# Mutating a minibinder against an OmpA-like domain

A tryptophan on a helix was the most distinctive residue of the binding site on the target, an OmpA-like domain-containing protein from Alphaproteobacteria. The site ran from that helix across a neighbouring strand and its flanking loops, and the binder was an 89-residue minibinder. All structures and binding effects described here were computed, and experiments would be needed to confirm them.

Target sequence: MFRRYPLLIALSVGLALATSVGAQQTNADTLKIYFQTGSAGISSDGRGTLDQAARLFRDGNPIVMIVAGGADTVGKPDYNLRLSIWRAQAVADGLVERGIPVDRLQVLGRGTSELAVETDDGIAKRENRVVEISWR

Starting binder sequence: MREYVFQPSANDEATGEEVPLRAIPVSGDPSLDEVVALIKRQIAAQVPGIRFTDDVEIERRGDAVWIRLRAEDGRSFLVLAKGYDLARR

A model of the two together, with the target as the first chain:
Amino acid sequence: MFRRYPLLIALSVGLALATSVGAQQTNADTLKIYFQTGSAGISSDGRGTLDQAARLFRDGNPIVMIVAGGADTVGKPDYNLRLSIWRAQAVADGLVERGIPVDRLQVLGRGTSELAVETDDGIAKRENRVVEISWR
Amino acid sequence: MREYVFQPSANDEATGEEVPLRAIPVSGDPSLDEVVALIKRQIAAQVPGIRFTDDVEIERRGDAVWIRLRAEDGRSFLVLAKGYDLARR
């Protein structure tokens, strides 16, 4: 599987230098915001998750927060790539509004290339319409 | 004069692979050519040997811009660039 032009792997390099505990099991606690089909609108539950992310940033002062968008397989791949990027950007906007410095964010869209739940094409799946927020 | 920070997000359009980009601090109202040049530089730092043609497609959406960049080897990158007005924060 082509994971990305090793962007997430590059993050693990920085972690190893900082803590020397690559075994720091980051069972990457991630925060997740879910979306309706075809939408990048953030629900009230999603805004609560943004508040939680802002608290984590304030308390932990992470080097970076990573905002990764996804889409289910409804629609064409290029549409879903753009939608996933737009979802991630909407979440990033919400984080910036809550005081997270924009230069501490990385914003990524994955389209349908890393589904949370594998499905055939054309399948609406809420778990795949997601933005994941992680941090180091 | 206002300060803007552009937050680019880039993908190889054929594979979906992400090229992680960092915010680009700029002052004033940077020209689109200026933003494109900064984005190309960041991609080149992470994709060894890449060279971009002059082909650039732009689609504006408010204060965000979709940018398509074309490499000489035929690869195409889709980038969303968003400006933030730090002076109002």

In the starting model, binder Trp66 and Leu80 lay against that tryptophan, Trp86, and against target Ile85. Binder Lys82 and Tyr84 met target Gln89 and Asp93 further along the helix. On the binder's first strand, Gln7, Ser9 and Asn11 hydrogen-bonded to the target backbone at Leu105, Val107 and Gly109, respectively. Each candidate was made by mutating the running best, initially this starting binder, and was then compared with it.

Candidate 1. In this model, p.Glu17Val + p.Glu59Pro appeared to leave the binder far worse at binding the target. Binder Glu17, in a loop, had made no lasting contact, and Glu59, on strand 3, had only grazed target Arg82. The mutant could not be placed reliably and was dropped. Proline lacks the backbone NH used in strand pairing, so it may have disturbed the sheet, although the two mutations were not separated.

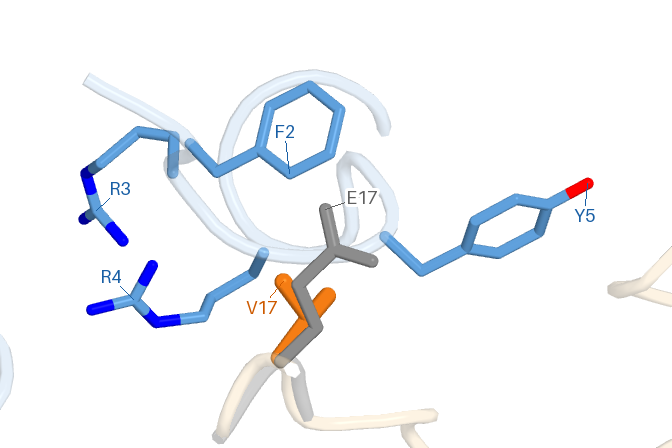
The p.Glu17Val site is overlaid on the earlier pose, with the old side chain gray, the new one orange, and target Phe2, Arg3, Arg4 and Tyr5 blue. Only one of the repeated predictions is pictured each time, with dashes for its possible hydrogen bonds; the text follows the consensus of the predictions, so the two can differ.

Candidate 2. For p.Ser9Tyr + p.Pro20Tyr + p.Leu80Phe, the prediction came down to this: it bound the target far worse. Binder Ser9 had hydrogen-bonded to target Val107, the binder's loop residue Pro20 had skimmed the target strand, and binder Leu80 had rested on target Ile85, Trp86 and Gln89. Three new aromatic rings may have been too much bulk, but no dependable pose emerged to show where. None was kept.

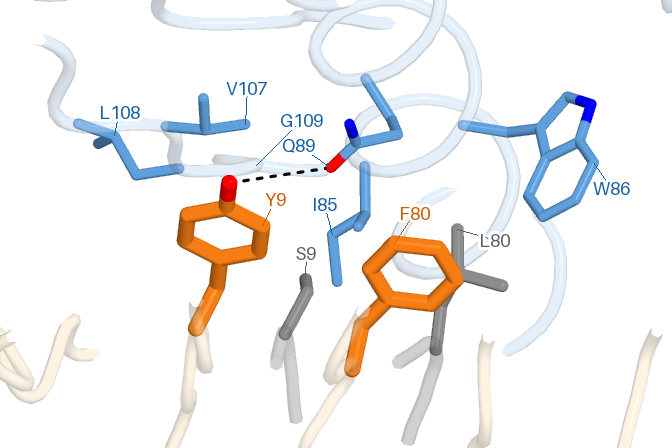
Mutations p.Ser9Tyr + p.Leu80Phe are shown with target Ile85, Trp86, Gln89 and Val107 to Gly109.

Candidate 3. When binding was computed for p.Leu78Phe + p.Leu80Thr, the result was a loss relative to the running best. On binder strand 5, Phe78 reached target Leu81 and Ile85 as well as Arg82. Binder Thr80 hydrogen-bonded to target Gln89 but no longer touched Trp86, and binder Tyr84 lost its own bond to that glutamine. A short, polar threonine plausibly covered the helix less well than leucine, though the phenylalanine may have contributed. Both leucines stayed.

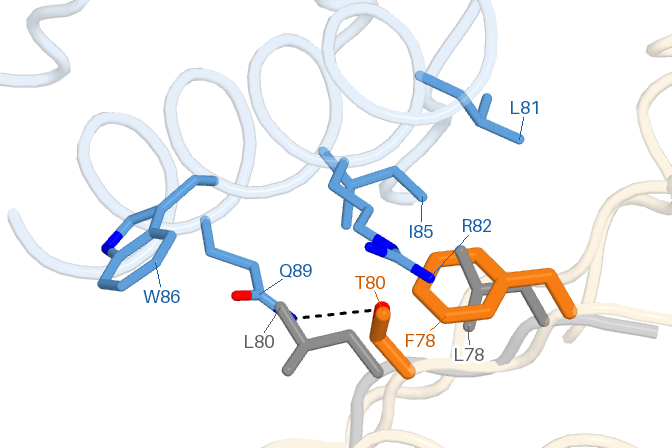
Mutations p.Leu78Phe + p.Leu80Thr are shown with target Leu81, Arg82, Ile85, Trp86 and Gln89.

Candidate 4. Predicted binding after p.Gly16Trp was, tentatively, unchanged. Neither glycine nor tryptophan at this binder loop position held a steady contact, so the large ring apparently had little to offer. The pose shifted, giving binder Arg68 a salt bridge to target Asp78 while binder Ser9 lost its hydrogen bond to target Val107. The mutation was not adopted.

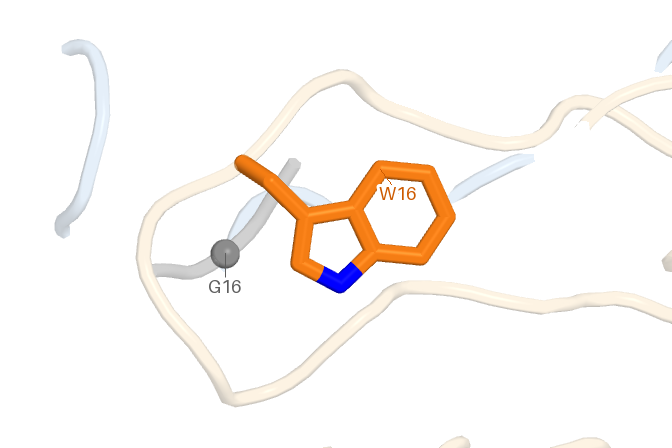
The p.Gly16Trp site is shown with the old binder overlaid on the new pose and no target residue near enough to draw.

Candidate 5. With p.Ser9Met + p.Glu18Tyr + p.Lys82Asn in place, modelled binding was far weaker than for the running best. The mutations removed the binder's Ser9 hydroxyl and the charges behind two salt bridges, binder Glu18 to target Arg110 and binder Lys82 to target Asp93. With no trustworthy pose, the loss could not be assigned to any one change, and the set was discarded.

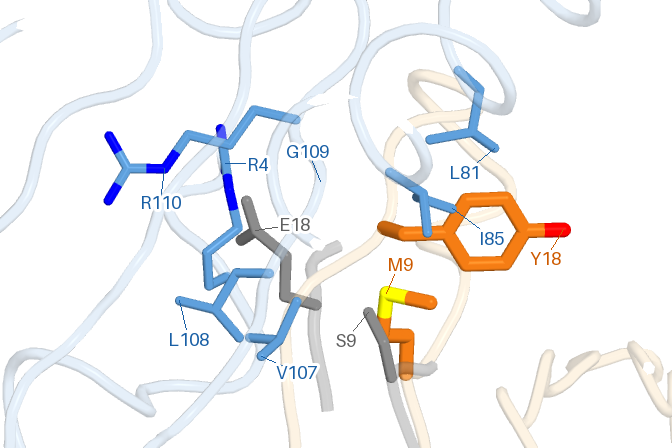
Mutations p.Ser9Met + p.Glu18Tyr are overlaid on the earlier pose near target Leu81, Ile85 and Val107 to Arg110.

Candidate 6. In this model, p.Asn11Arg + p.Ala64Arg + p.Trp66Asp appeared to make binding far worse. Binder Asn11 had hydrogen-bonded to the backbone of target Gly109. On binder strand 4, Ala64 had brushed target Trp86, and binder Trp66 had covered target Arg82, Ile85 and Trp86. Losing that ring while adding three charges around a largely hydrophobic patch was a plausible cause, but the mutant's placement was uncertain. The running best stood.

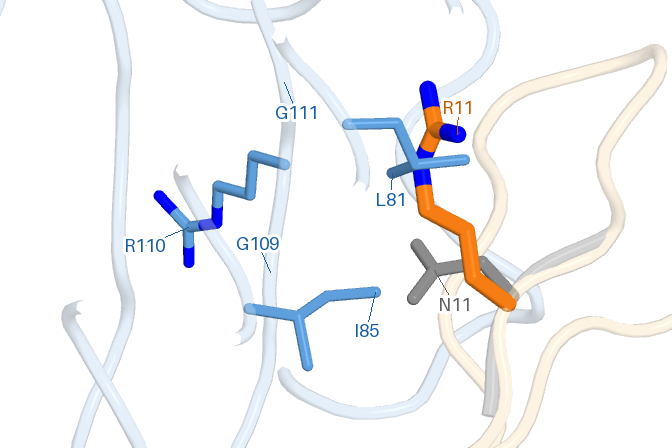
Mutation p.Asn11Arg is overlaid on the earlier pose beside target Leu81, Ile85 and Gly109 to Gly111.

Candidate 7. The upshot for p.Glu18Thr was that it was predicted to bind better. The binder's loop glutamate had touched target Leu108 and formed a salt bridge with Arg110, whereas threonine kept the Leu108 contact without the bridge. The contacts alone did not explain the gain. An exposed salt bridge often contributes little, because both charges are already well solvated, and that may have applied here. This candidate became the running best.

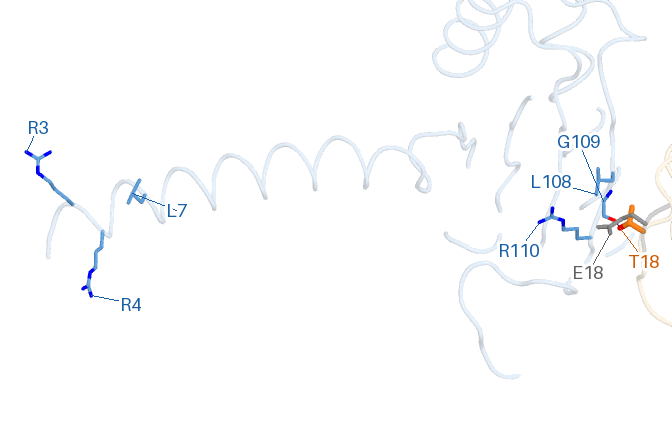
Mutation p.Glu18Thr is shown with target Arg3, Arg4, Leu7 and Leu108 to Arg110.

Candidate 8. Evaluating p.Ala23Gly + p.Glu59Arg gave a large predicted loss in binding relative to the running best. In that design, the binder's loop residue Ala23 had touched target Asp103, and binder Glu59 had formed a salt bridge with target Arg82. Glycine removed a methyl contact, and arginine would be expected to repel the former partner. Either could have mattered, and no reliable pose was found. Neither was kept.

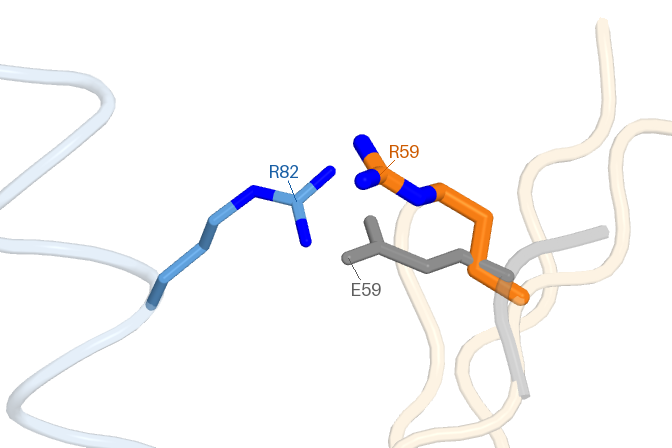
Mutation p.Glu59Arg is overlaid on the earlier pose beside target Arg82.

Candidate 9. Computed binding after p.Tyr84His was, tentatively, reduced. On binder strand 5, the tyrosine had hydrogen-bonded to target Gln89 and Asp93 while lying against Val96 and Val102. Histidine retained only the Val102 contact. As a single mutation, this was useful evidence that the position benefited from tyrosine's longer reach and hydroxyl group, and tyrosine stayed.

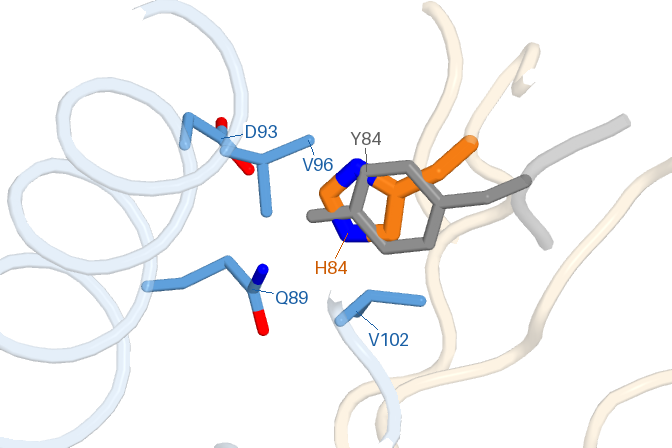
Mutation p.Tyr84His is shown with target Gln89, Asp93, Val96 and Val102.

Candidate 10. With p.Ser9Tyr + p.Asn11His in place, predicted binding was weaker than for the running best. Binder Tyr9 pressed on target Ile85, which serine had only grazed, and binder His11 stayed against target Leu81 but lost the backbone bond to Gly109. The pose moved, and binder Val5, Gln7 and Ala23 lost contacts with target Val102, Val107 and Asp103, respectively. The larger side chains may have levered the first strand out of position. The pair was rejected.

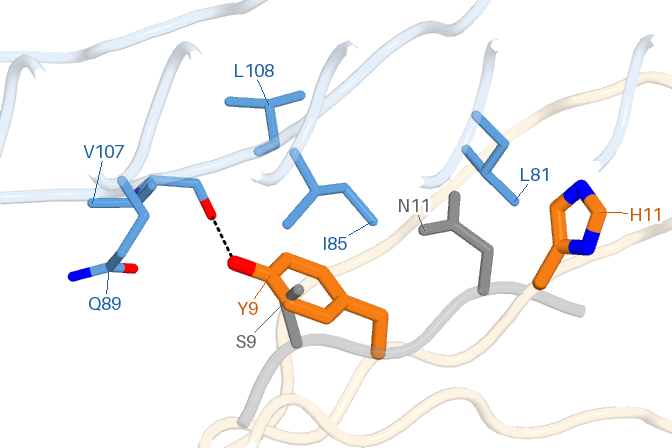
Mutations p.Ser9Tyr + p.Asn11His are shown with target Leu81, Ile85, Gln89, Val107 and Leu108, the old binder overlaid on the new pose.

Candidate 11. In this model, p.Gly16Asn + p.Leu21Ser + p.Leu80Trp appeared to leave the binder no better or worse at binding. In the binder loop, Asn16 reached target Leu81, while position 21 still only skimmed target Gln106. Binder Trp80 preserved the contacts with target Ile85, Trp86 and Gln89 and added a hydrogen bond to the last. Position 80 thus seemed able to hold a large ring, arguing against bulk there as the sole problem in candidate 2. The running best was retained.

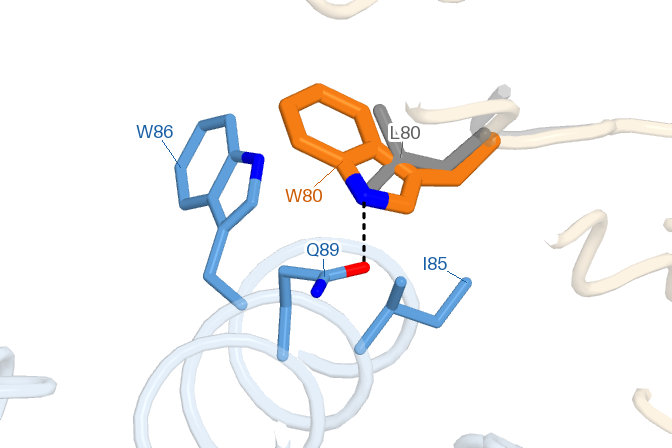
Mutation p.Leu80Trp is shown with target Ile85, Trp86 and Gln89, the old binder overlaid on the new pose.

Candidate 12. For p.Glu3Gln + p.Pro8Ala, the prediction was simple: it bound the target better. Both positions lay on binder strand 1. Before and after, position 3 had no steady partner and position 8 scarcely met target Val107, so contacts offered no explanation. Replacing proline may have regularised the strand, or removing a negative charge may have helped. Both mutations were carried forward.

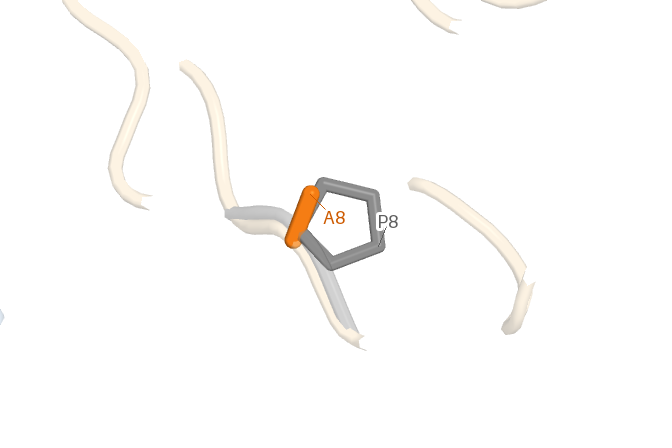
The p.Pro8Ala site is shown, with no target residue close enough to draw.

Candidate 13. When binding was modelled for p.Asn11Ser + p.Val36Ile + p.Leu38Glu, the result was a gain over the running best. Binder Ser11 kept asparagine's contact with target Leu81 and its backbone bond to Gly109, while positions 36 and 38 on the binder's first helix remained without steady contacts. Binder Ser9, Thr18 and Leu78 gained packing against target Val107, Arg110 and Ile85, respectively, although the threonine lost a backbone bond to target Gly109. The smaller serine may have allowed closer seating, but the helix mutations could have acted indirectly. All three joined the running best.

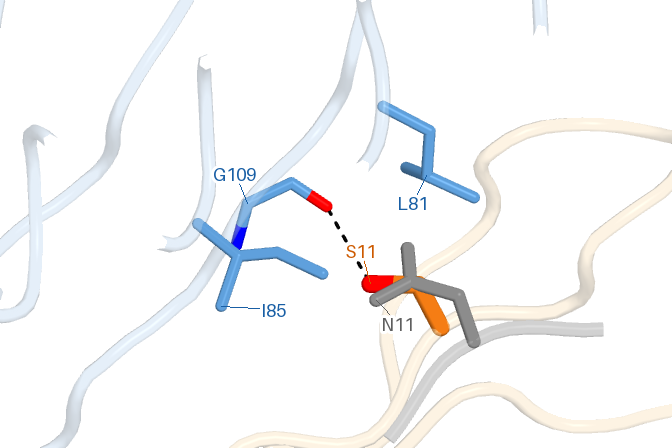
Mutation p.Asn11Ser is shown with target Leu81, Ile85 and Gly109.

Candidate 14. Predicted binding after p.Ala23Asp + p.Tyr84Lys was, tentatively, much reduced. Aspartate put a negative charge where binder Ala23 had touched target Asp103, inviting repulsion. Lysine lacked the ring and hydroxyl with which binder Tyr84 had engaged target Gln89, Asp93, Val96 and Val102. Both explanations remained inferences, since the complex could not be modelled with confidence, and the pair was dropped.

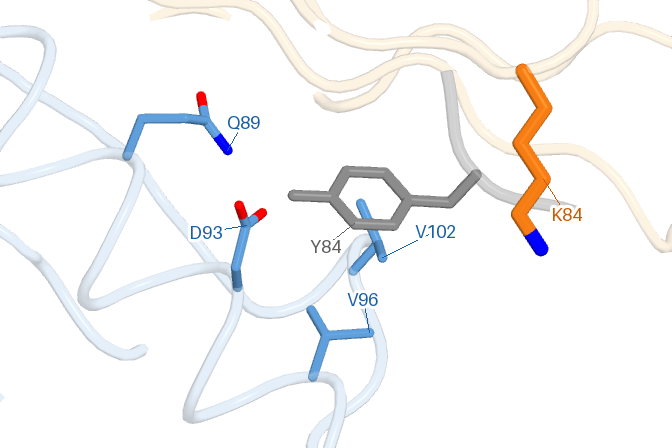
Mutation p.Tyr84Lys is overlaid on the earlier pose among target Gln89, Asp93, Val96 and Val102.

Candidate 15. With p.Gln3Glu + p.Ser9Gln in place, computed binding was far weaker than for the running best. Binder position 3 regained its original charge, still without a steady contact. Where binder Ser9 had rested on target Val107, glutamine also reached Ile85 and Leu108 and bonded to the Gly109 backbone, while binder Thr18 lost its contact with target Arg110. Extra contacts evidently did not guarantee a better prediction. Crowding or the restored charge may have outweighed them, and neither mutation was kept.

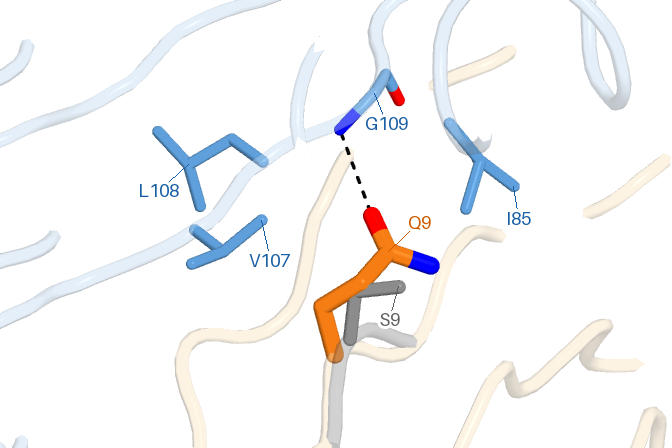
Mutation p.Ser9Gln is shown with target Ile85 and Val107 to Gly109, the old binder overlaid on the new pose.

Candidate 16. In this model, p.Gln7Ile + p.Ser9Tyr + p.Ile43Phe appeared to leave binding far worse. Binder position 7 lost its hold on target Val107, binder Tyr9 lay against target Val107 and Leu108, and position 43 in the binder helix had no steady contact in either form. The pose shifted, bringing binder Pro20 onto target Gln106. The result was again consistent with crowding at binder position 9, without isolating it, and the running best was unchanged.

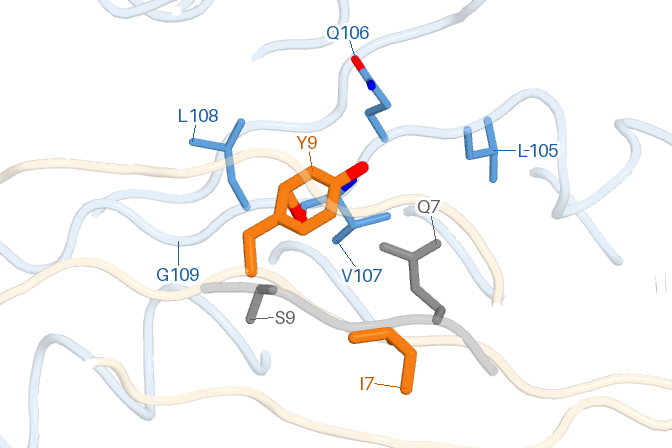
Mutations p.Gln7Ile + p.Ser9Tyr are shown with target Leu105 to Gly109, the old binder overlaid on the new pose.

Candidate 17. The upshot for p.Leu80Pro was that it was predicted to bind far worse. The leucine had covered target Ile85, Trp86 and Gln89, and with proline no dependable pose remained. Proline probably both removed that packing and distorted binder strand 5, which also carried Leu78, Lys82 and Tyr84. Leucine was retained.

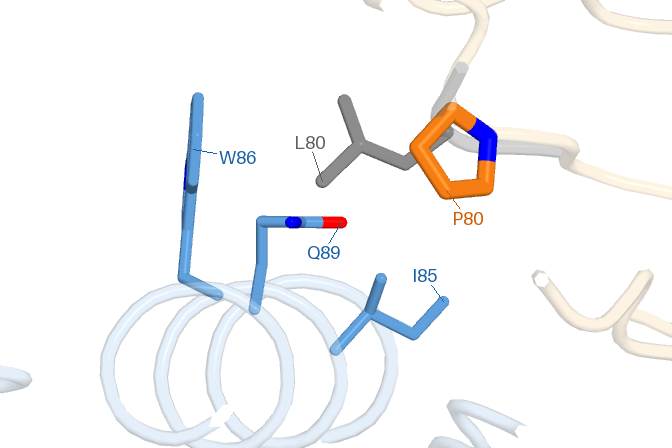
Mutation p.Leu80Pro is overlaid on the earlier pose beside target Ile85, Trp86 and Gln89.

The best design overall was candidate 13, which differed from the start by p.Glu3Gln + p.Pro8Ala + p.Asn11Ser + p.Glu18Thr + p.Val36Ile + p.Leu38Glu. It was predicted to bind far better than the starting binder, and its interface was modelled with confidence.

Final binder sequence: MRQYVFQASASDEATGETVPLRAIPVSGDPSLDEVIAEIKRQIAAQVPGIRFTDDVEIERRGDAVWIRLRAEDGRSFLVLAKGYDLARR

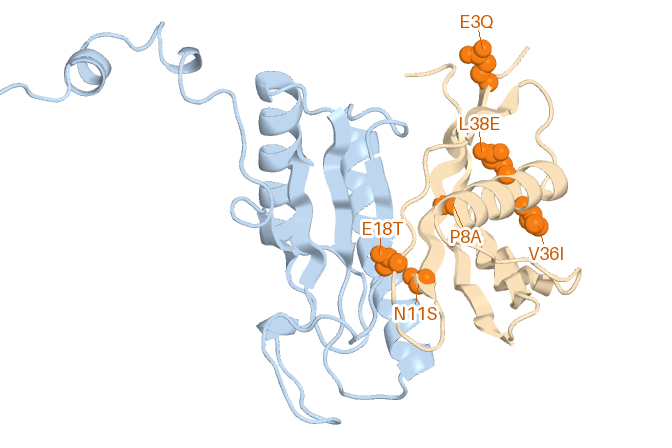
The whole final complex is shown with the target pale blue, the binder pale orange and the side chains that differ from the start as orange spheres.

On the target helix, the predictions favoured broad hydrophobic cover of Ile85, Trp86 and their neighbours, supplied by binder Trp66, Leu78 and Leu80, with tryptophan apparently tolerated at position 80. Binder Tyr84 was preferred to histidine, probably because it combined hydrogen bonds with packing. The best design also paired binder Glu59 with target Arg82 and binder Lys82 with target Asp93, although neither salt bridge was tested alone.

Along the target strand and the loop after it, the predictions favoured small polar side chains at binder positions 9, 11 and 18, with binder Gln7 kept against target Val107. Threonine at position 18 was the only gain traced to a single mutation. Every candidate that enlarged binder Ser9 or Asn11 fared worse, though always alongside other mutations. Besides such bulk, the predictions argued against new prolines in the binder's strands, the loss of its Trp66 or Tyr84 ring, and new like charges facing target Arg82 or Asp103.